# Substitutions at the interface between an antibody Fv and a DUF2958 protein

The target was a bacterial DUF2958 domain-containing protein: MKLMTKELEKRFAEVGDQSQSSNPLIIAKFFAPSHSATWYATELDVENSICFGYVTGLAFDEWGTFSITELESLQLPFGLHVERDRFFKEIRFKELIKEQDIDLEHY

The starting binder was an antibody Fv: VH: EVQLVESGGGLVQPGGSLRLSCAASGFTFSDYAMTWVRQAPGKGLEWVSVIWTLGLTLYADSVKGRFTISRHNSKNTLFLQMNSLRAEDTAVYYCARRDSRTGLDVWGQGTTVTVSS VL: DIQMTQSPSSLSASVGDRVTITCRASQSIRNFLNWYQQKPGKAPKLLIFAASKLHTGAPSRFSGSGSGTDFTLTISSLQPEDFATYYCQQRFSFTAWTFGQGTKLEIK

Modelled complex:
Amino acid sequence: MKLMTKELEKRFAEVGDQSQSSNPLIIAKFFAPSHSATWYATELDVENSICFGYVTGLAFDEWGTFSITELESLQLPFGLHVERDRFFKEIRFKELIKEQDIDLEHY
Amino acid sequence: EVQLVESGGGLVQPGGSLRLSCAASGFTFSDYAMTWVRQAPGKGLEWVSVIWTLGLTLYADSVKGRFTISRHNSKNTLFLQMNSLRAEDTAVYYCARRDSRTGLDVWGQGTTVTVSS
Amino acid sequence: DIQMTQSPSSLSASVGDRVTITCRASQSIRNFLNWYQQKPGKAPKLLIFAASKLHTGAPSRFSGSGSGTDFTLTISSLQPEDFATYYCQQRFSFTAWTFGQGTKLEIK
């Protein structure tokens, strides 16, 4: 499944660099079906297909960059692939962690 | 006591193969990403590979296609299958636990791989 | 890939000296920078994470500072057990955590 769209690329460009924000806007959500792994993207390097964001459910939750092309190539059990949440509504990071009931008081 | 213990190193000829093991204890192994890092004699640290609990794996370009990282969660064991070995693969190989908040917070003692004619 | 360059490659210092080691990233890594200490024949140990936070068990004489591309490890008063090689590492890239080339700290 293709995870990035022209609409998302435009939206990431409109929002731009969020590195100075303690409460960045989460623009897109990608997830592994039948697994808890979720990638919340806040920034996109379109030339390299690399996002910066917040990853949950792989091990412990963490910020970092991840490759869209690598996520698209990941083969999950039963022939499943990483998918884009097509109903995802943009949300600020601190609002996300309140909805998730996550104890992240250090961030 | 959180511990990682590597084994399986040794002397091997170029083109040969070795399988490294890393036995984990004192923590819930299946909750952590696990990493191999190597250090050539007199050189710095070089990241080799990482594996997450989902089975997502990534490799340094220098080993891609030749090395395979794997894990057996019920036996608390990490593996590195090394094929088509080259002289430049000669190093001490460390396994390390990846803590998402801090970093590589637990390391094994290392196991030595020597690739020489 | 994000390149990490340490300076100096080596230095000599005396017990009691204040020592400063630097690390530069090829692009901004925000505060996603760790420092490791490695003594001869031993595995590395995590010393500092998030650029400035001291890892459990690390002596308070160690401190880290910086953000973006330029980072500093400082030892306020050098002790005999601090003679080691120090590595910075970026953890900004989820897919590859690259190390600096190391800084060897030797006794004068």

Binder residues carry the prefix H: (heavy chain) or L: (light chain), and target residues have none. Numbering is sequential along each chain rather than by an antibody scheme.

The site comprised strands bearing E43, F52, V55 and E62 to T65, together with neighbouring loops. The heavy chain met loop residues H35, L58, F60 and L74. The light chain covered F52, V55 and W63, hydrogen-bonded to the backbone of T65 and paired an arginine with E43. Both chains formed salt bridges with E62. All structures and outcomes described here were computed, and none was verified by measurement.

## 1. H:D99->Y/L:T95->S

In the starting design, H:D99 in CDR-H3 had no stable target contact, and L:T95 in CDR-L3 only grazed T65 and E70. The pair was predicted to be beneficial and gave the new working design. H:Y99 packed against F60, while L:S95 made no lasting contact and L:R91 lost its salt bridge to E62. The added aromatic packing may have outweighed that loss, although neither substitution was tested alone.

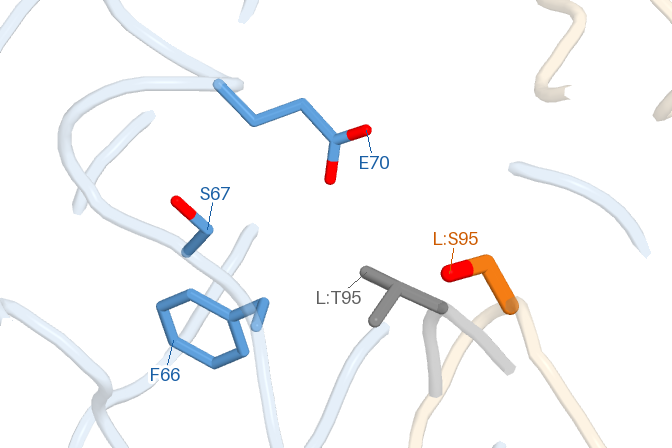
L:T95->S beside F66, S67 and E70, with the old side chain gray, the new one orange and target residues blue. These views use one predicted model apiece and draw its polar contacts as dashes; the discussion ignores those that don't recur across predictions.

## 2. H:Y99->H/L:F92->R

H:Y99 lay against F60, while L:F92 in CDR-L3 covered F52 and T65 and shared a backbone hydrogen bond with T65. The substitutions were predicted to be strongly deleterious and were discarded. No reliable binding pose emerged, so new contacts could not be assigned. Placing a charge against the nonpolar face of F52 was one plausible cost.

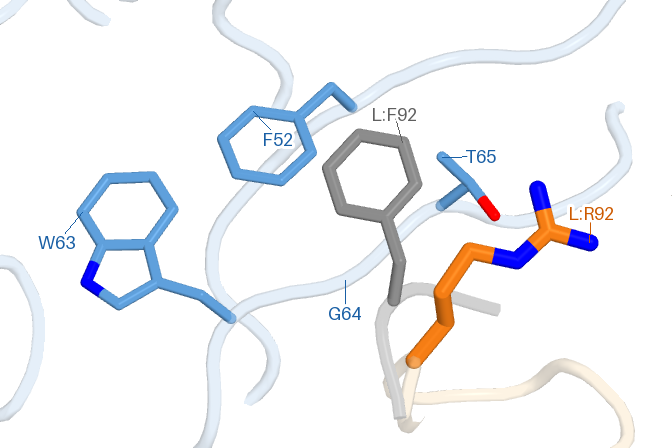
L:F92->R overlaid on the earlier pose, with F52, W63, G64 and T65.

## 3. H:T53->I/L:R30->S

H:T53 in CDR-H2 hydrogen-bonded to the backbone of L58 and touched A59. L:R30 in CDR-L1 rested on S19 and F52 and formed the salt bridge with E43. A strongly deleterious effect was predicted, leaving the working design unchanged. The variant could not be placed with confidence. Both substitutions may have contributed, since isoleucine lacks a hydroxyl and serine has neither the reach nor the charge of arginine.

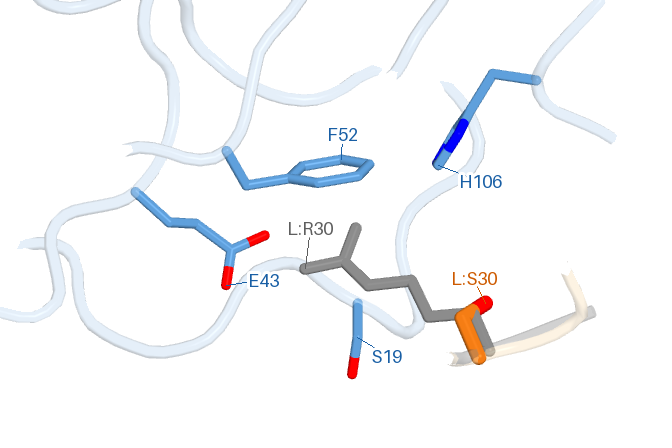
L:R30->S superimposed on the earlier pose, near S19, E43 and F52.

## 4. H:Y32->D/L:S93->Y

H:Y32 in CDR-H1 packed against F60, and L:S93 in CDR-L3 brushed T65. This variant was set aside because the change was predicted to be deleterious. Its pose was uncertain. Aspartate may have been a poor neighbour for F60, or tyrosine may have crowded the loop that paired with T65.

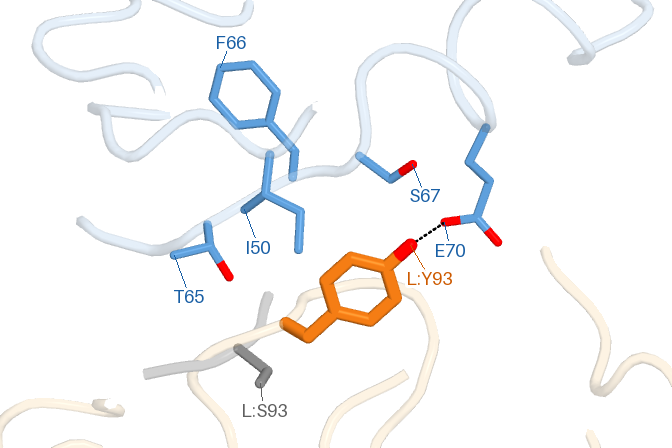
L:S93->Y with I50, T65, F66, S67 and E70.

## 5. H:L56->A/L:R30->S

H:L56 in CDR-H2 contacted L58, while L:R30 engaged S19, F52 and E43. Shortening both was predicted to be strongly deleterious, and neither substitution was kept. No dependable pose was found. The resemblance to trial 3 pointed to the shared loss of arginine, though reduced leucine packing could also have mattered.

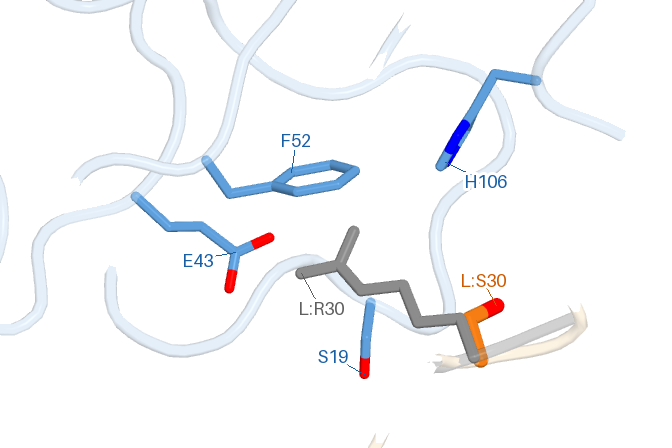
L:R30->S laid onto the earlier pose, beside S19, E43, F52 and H106.

## 6. H:D31->F/H:L54->R/L:F92->I

H:D31 in CDR-H1 skimmed A59 and F60, H:L54 in CDR-H2 leaned on H35, and L:F92 contacted F52 and T65. The combination, predicted to be strongly deleterious, was dropped. Its contacts remained unresolved. Isoleucine may have been an inadequate replacement for the ring beside F52, but either heavy-chain substitution could also have been responsible.

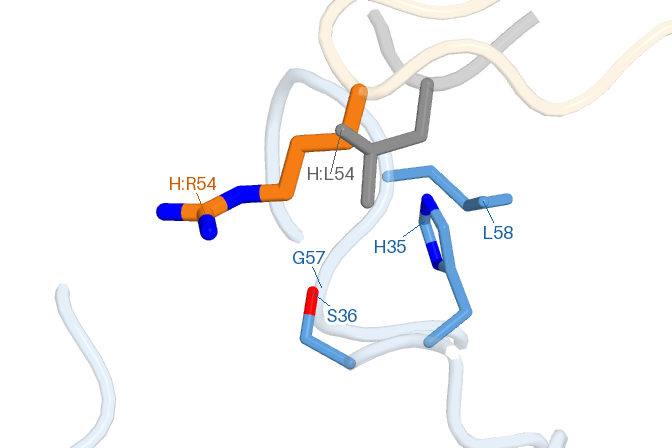
H:L54->R near H35, S36, G57 and L58.

## 7. H:R101->H/L:F94->L

H:R101 in CDR-H3 lay against E105. L:F94 in CDR-L3 touched V55, L58 and E62 and made a backbone hydrogen bond with T65. The substitutions were predicted to be beneficial, and both entered the working design. H:H101 had no persistent contact. L:L94 retained V55, E62 and the backbone bond, while exchanging L58 for W63 and G64. The smaller leucine may have fitted the strand more closely, although its effect was not separated from that of histidine.

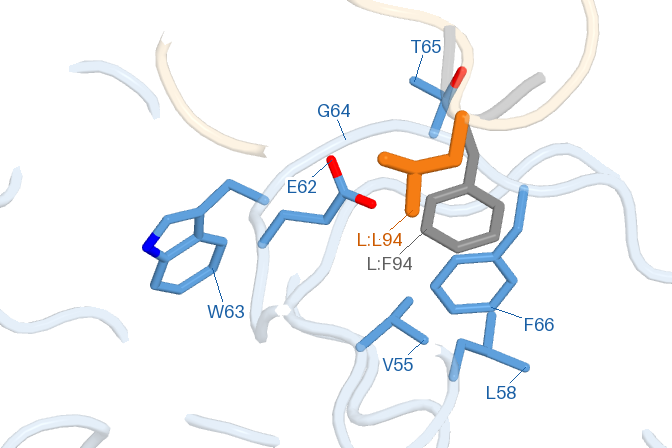
L:F94->L among V55, L58 and residues E62 to F66.

## 8. H:L54->A/H:R98->H

H:L54 packed against H35, and H:R98 in CDR-H3 formed a salt bridge with E62. Replacing them was predicted to be deleterious, so both were retained. H:A54 only grazed H35 and L58, and H:H98 scarcely reached F60 and E62. Packing also disappeared between H:T53 and L58, H:S100 and E62, and L:L94 and W63. The shorter side chains appeared to loosen the interface beyond their own positions.

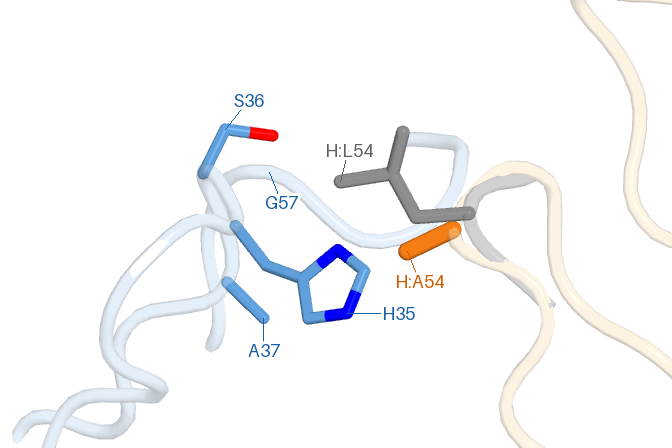
H:L54->A beside H35, S36, A37 and G57.

## 9. H:T57->S/L:R30->V

H:T57 in CDR-H2 made no consistent contact, whereas L:R30 lay on S19 and F52 and paired with E43. The predicted effect was strongly deleterious, and the working design stood. The model gave no trustworthy pose. Because the heavy-chain substitution was conservative, the likelier cause was the inability of valine to replace a long, positively charged side chain.

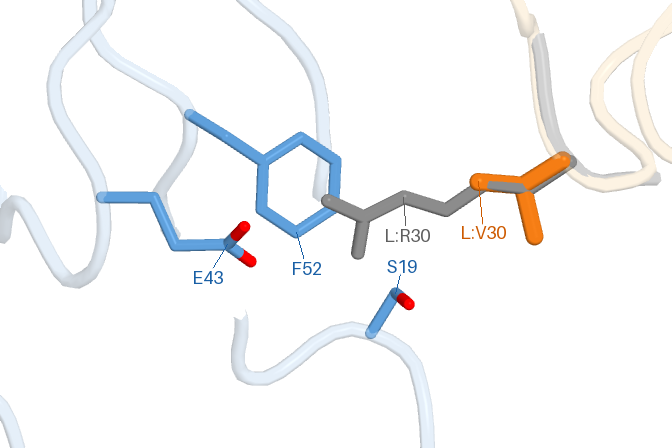
L:R30->V overlaid on the earlier pose, with S19, E43 and F52.

## 10. H:L54->G/L:R30->S

This trial altered the leucine on H35 and the arginine spanning S19, F52 and E43. It was predicted to be strongly deleterious and was not carried forward. The binding geometry was left undetermined. Beyond the loss of the partner for E43, glycine may have cost packing and made CDR-H2 more flexible.

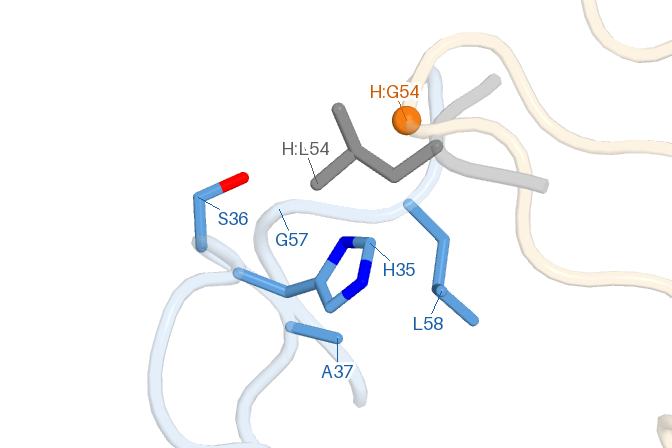
H:L54->G with H35, S36, A37, G57 and L58.

## 11. H:W52->M/L:F32->W

H:W52 in CDR-H2 covered L58, and L:F32 in CDR-L1 sat against F52 and W63. Both stayed in the working design, as their replacement was predicted to be strongly deleterious. Without a reliable pose, the cause was unclear. Tryptophan may have been too large beside F52 and W63, or flexible methionine may have supported L58 poorly.

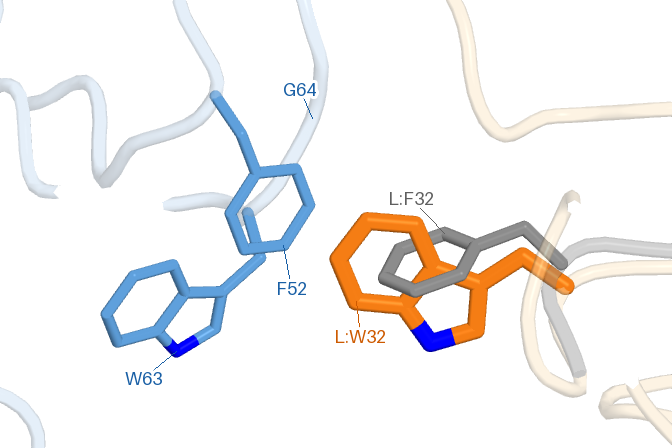
L:F32->W next to F52, W63 and G64.

## 12. H:L56->G/H:Y99->I

H:L56 now touched both H35 and L58, while H:Y99 remained on F60. The pair was predicted to be strongly deleterious and was rejected. No new contacts could be read with confidence. Glycine removed a hydrophobic side chain and branched isoleucine may have reshaped CDR-H3, either of which could have unsettled the fit around L58 and F60.

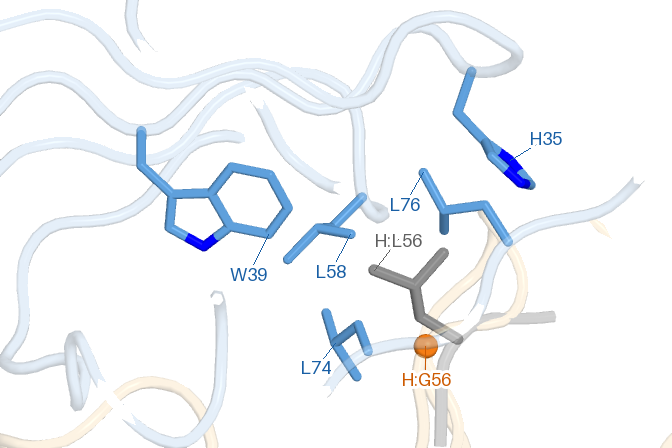
H:L56->G placed on the earlier pose, among H35, W39, L58, L74 and L76.

## 13. H:Y32->N/H:S100->E

H:Y32 contacted F60, and H:S100 in CDR-H3 contacted F60 and E62. The change was predicted to be roughly neutral, and the working design was kept. H:N32 only brushed F60, H:E100 packed against F60 but not E62, and H:L58 lost a contact with E70. The ring at H:32 therefore seemed dispensable, unless glutamate compensated for its removal.

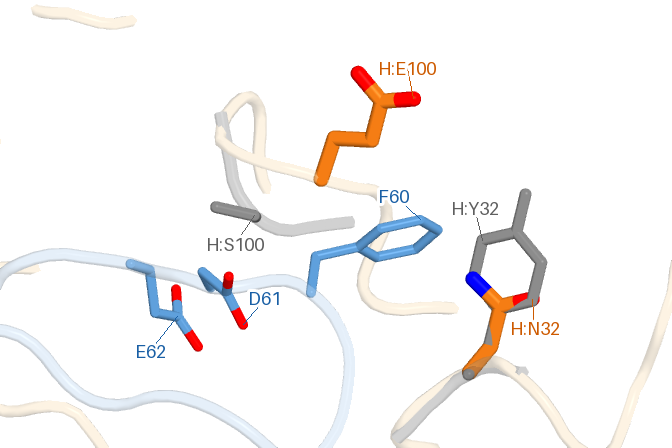
H:Y32->N/H:S100->E with F60, D61 and E62.

## 14. H:L54->A/H:R98->H/L:R91->K

H:L54 rested on H35 and H:R98 paired with E62, which L:R91 in CDR-L3 touched only lightly. A deleterious effect was predicted, and the variant was discarded. H:A54 kept contact with H35 and hydrogen-bonded to it through its own backbone, but H:H98 hardly met F60 or E62 and L:K91 had no stable partner. Although L:L94 gained packing on T65, the losses elsewhere in trial 8 recurred. Leaving E62 without a strong polar partner was a plausible fault in both trials.

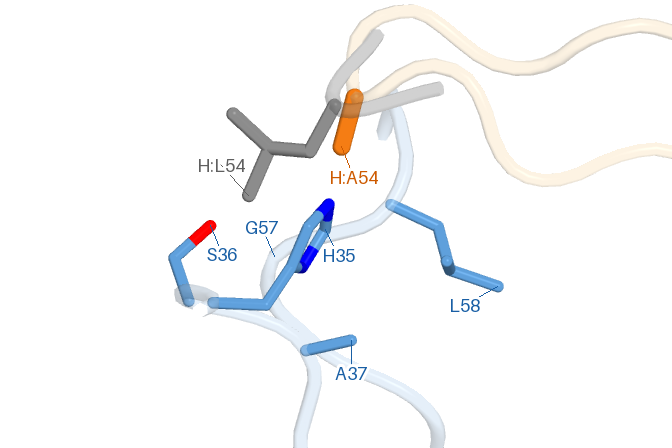
H:L54->A near H35, S36, A37, G57 and L58.

## 15. H:W52->V/H:R98->H/H:Y99->S

H:W52 lay on L58, H:R98 formed its salt bridge with E62, and H:Y99 packed against F60. Together the substitutions were predicted to be beneficial, and all three joined the working design.

H:V52 contacted both L58 and F60, H:H98 packed against F60 and E62 and hydrogen-bonded to E62, and H:S99 grazed E62. H:S100 gained contact with D61, while H:H101 formed hydrogen bonds to Y54 and the D61 backbone. Contacts of H:Y32 with F60, H:T53 with A59 and H:L58 with E70 were lost. Removing two bulky aromatics probably let the loops settle differently around F60, which would explain why H:H98 engaged the target here but scarcely did so in trials 8 and 14.

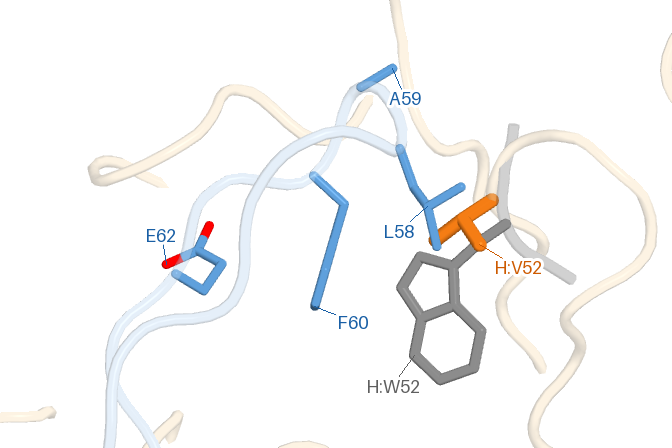
H:W52->V beside L58, A59, F60 and E62.

## 16. H:L58->T/L:R91->K

By this stage H:L58 in CDR-H2 had no lasting contact, and L:R91 had regained its salt bridge with E62. The pair was predicted to be beneficial and was adopted. H:T58 likewise lacked a stable partner, and L:K91 preserved the salt bridge. Elsewhere, H:A33 gained packing on F60 and H:H101 lost its hydrogen bond to Y54. These small shifts did not clearly explain the gain.

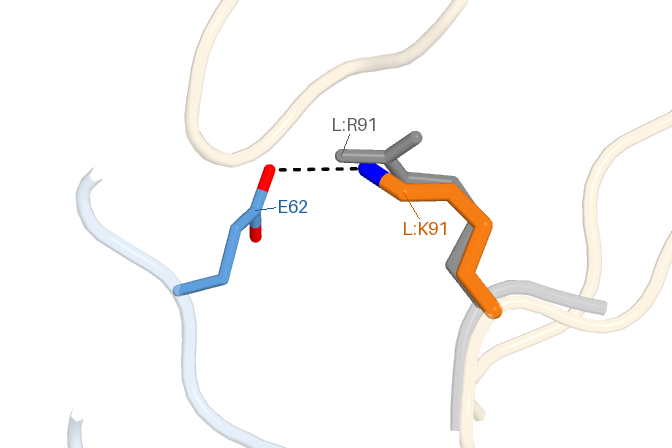
L:R91->K with E62.

## 17. H:A33->Y/L:R30->L

H:A33 in CDR-H1 touched F60, and L:R30 still engaged S19, F52 and E43. The prediction was strongly deleterious, so the working design was unchanged. The variant had no well-defined pose. Leucine could offer nonpolar packing but no charge for E43, and tyrosine may have crowded F60.

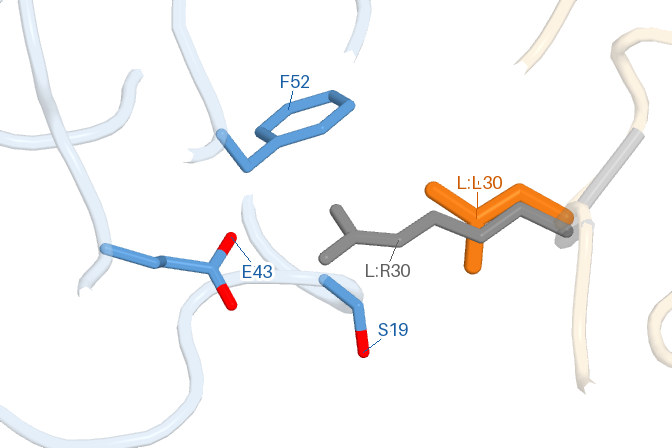
L:R30->L superimposed on the earlier pose, near S19, E43 and F52.

## 18. H:V52->P/L:R30->S

H:V52 packed against L58 and F60, while L:R30 lay across S19 and F52 and paired with E43. These substitutions were predicted to be strongly deleterious and were not retained. The complex could not be modelled reliably. Loss of the arginine was again a likely cause, and proline may also have distorted CDR-H2.

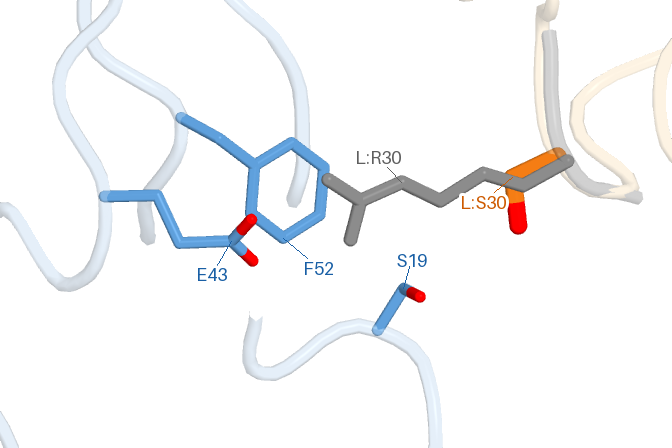
L:R30->S overlaid on the earlier pose, with S19, E43 and F52.

## The final design and the preferences of the site

The best design came from trial 16 and was predicted to be far better than the start, with a confidently modelled interface. It carried H:W52->V/H:L58->T/H:R98->H/H:D99->S/H:R101->H and L:R91->K/L:F94->L/L:T95->S.

Its sequence was: VH: EVQLVESGGGLVQPGGSLRLSCAASGFTFSDYAMTWVRQAPGKGLEWVSVIVTLGLTTYADSVKGRFTISRHNSKNTLFLQMNSLRAEDTAVYYCARHSSHTGLDVWGQGTTVTVSS VL: DIQMTQSPSSLSASVGDRVTITCRASQSIRNFLNWYQQKPGKAPKLLIFAASKLHTGAPSRFSGSGSGTDFTLTISSLQPEDFATYYCQQKFSLSAWTFGQGTKLEIK

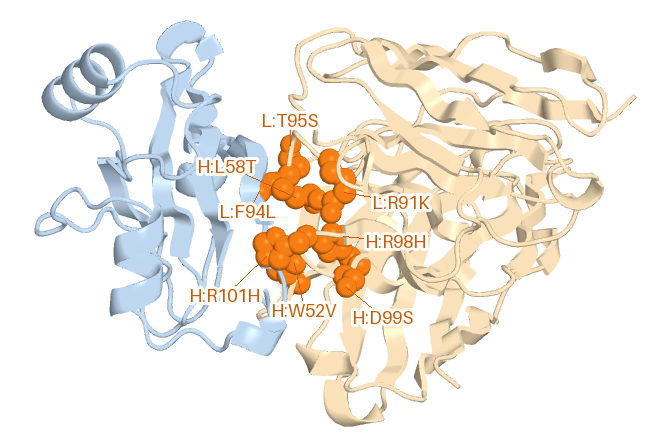
The final complex, with the target pale blue, the binder pale orange and side chains that differ from the start as orange spheres.

In the light chain, the predictions most consistently favored arginine at L:30, able both to lie on F52 and to pair with E43. Every variant with serine, valine or leucine there fared far worse, although each carried a second substitution. They also favored keeping phenylalanine at L:32 and L:92 around F52, with lysine at L:91 for E62 and leucine at L:94 against V55 and the adjacent strand. Backbone hydrogen bonds from L:92 and L:94 to T65 were present in both the starting and final designs.

In the heavy chain, the predictions favored compact side chains around L58 and F60, namely alanine at H:33, valine at H:52 and threonine at H:53. Leucines at H:54 and H:56 covered H35, W39 and L74. H:H98, H:S100 and H:H101 supplied hydrogen bonds to D61 and E62, but histidine at H:98 was favored only alongside the smaller H:V52 and H:S99.

The predictions argued against removing the partners of E43 or E62, trimming the CDR-H2 leucines, or altering the aromatic pair around F52. Since every trial combined substitutions, these preferences are better supported as combinations than as rules for single positions.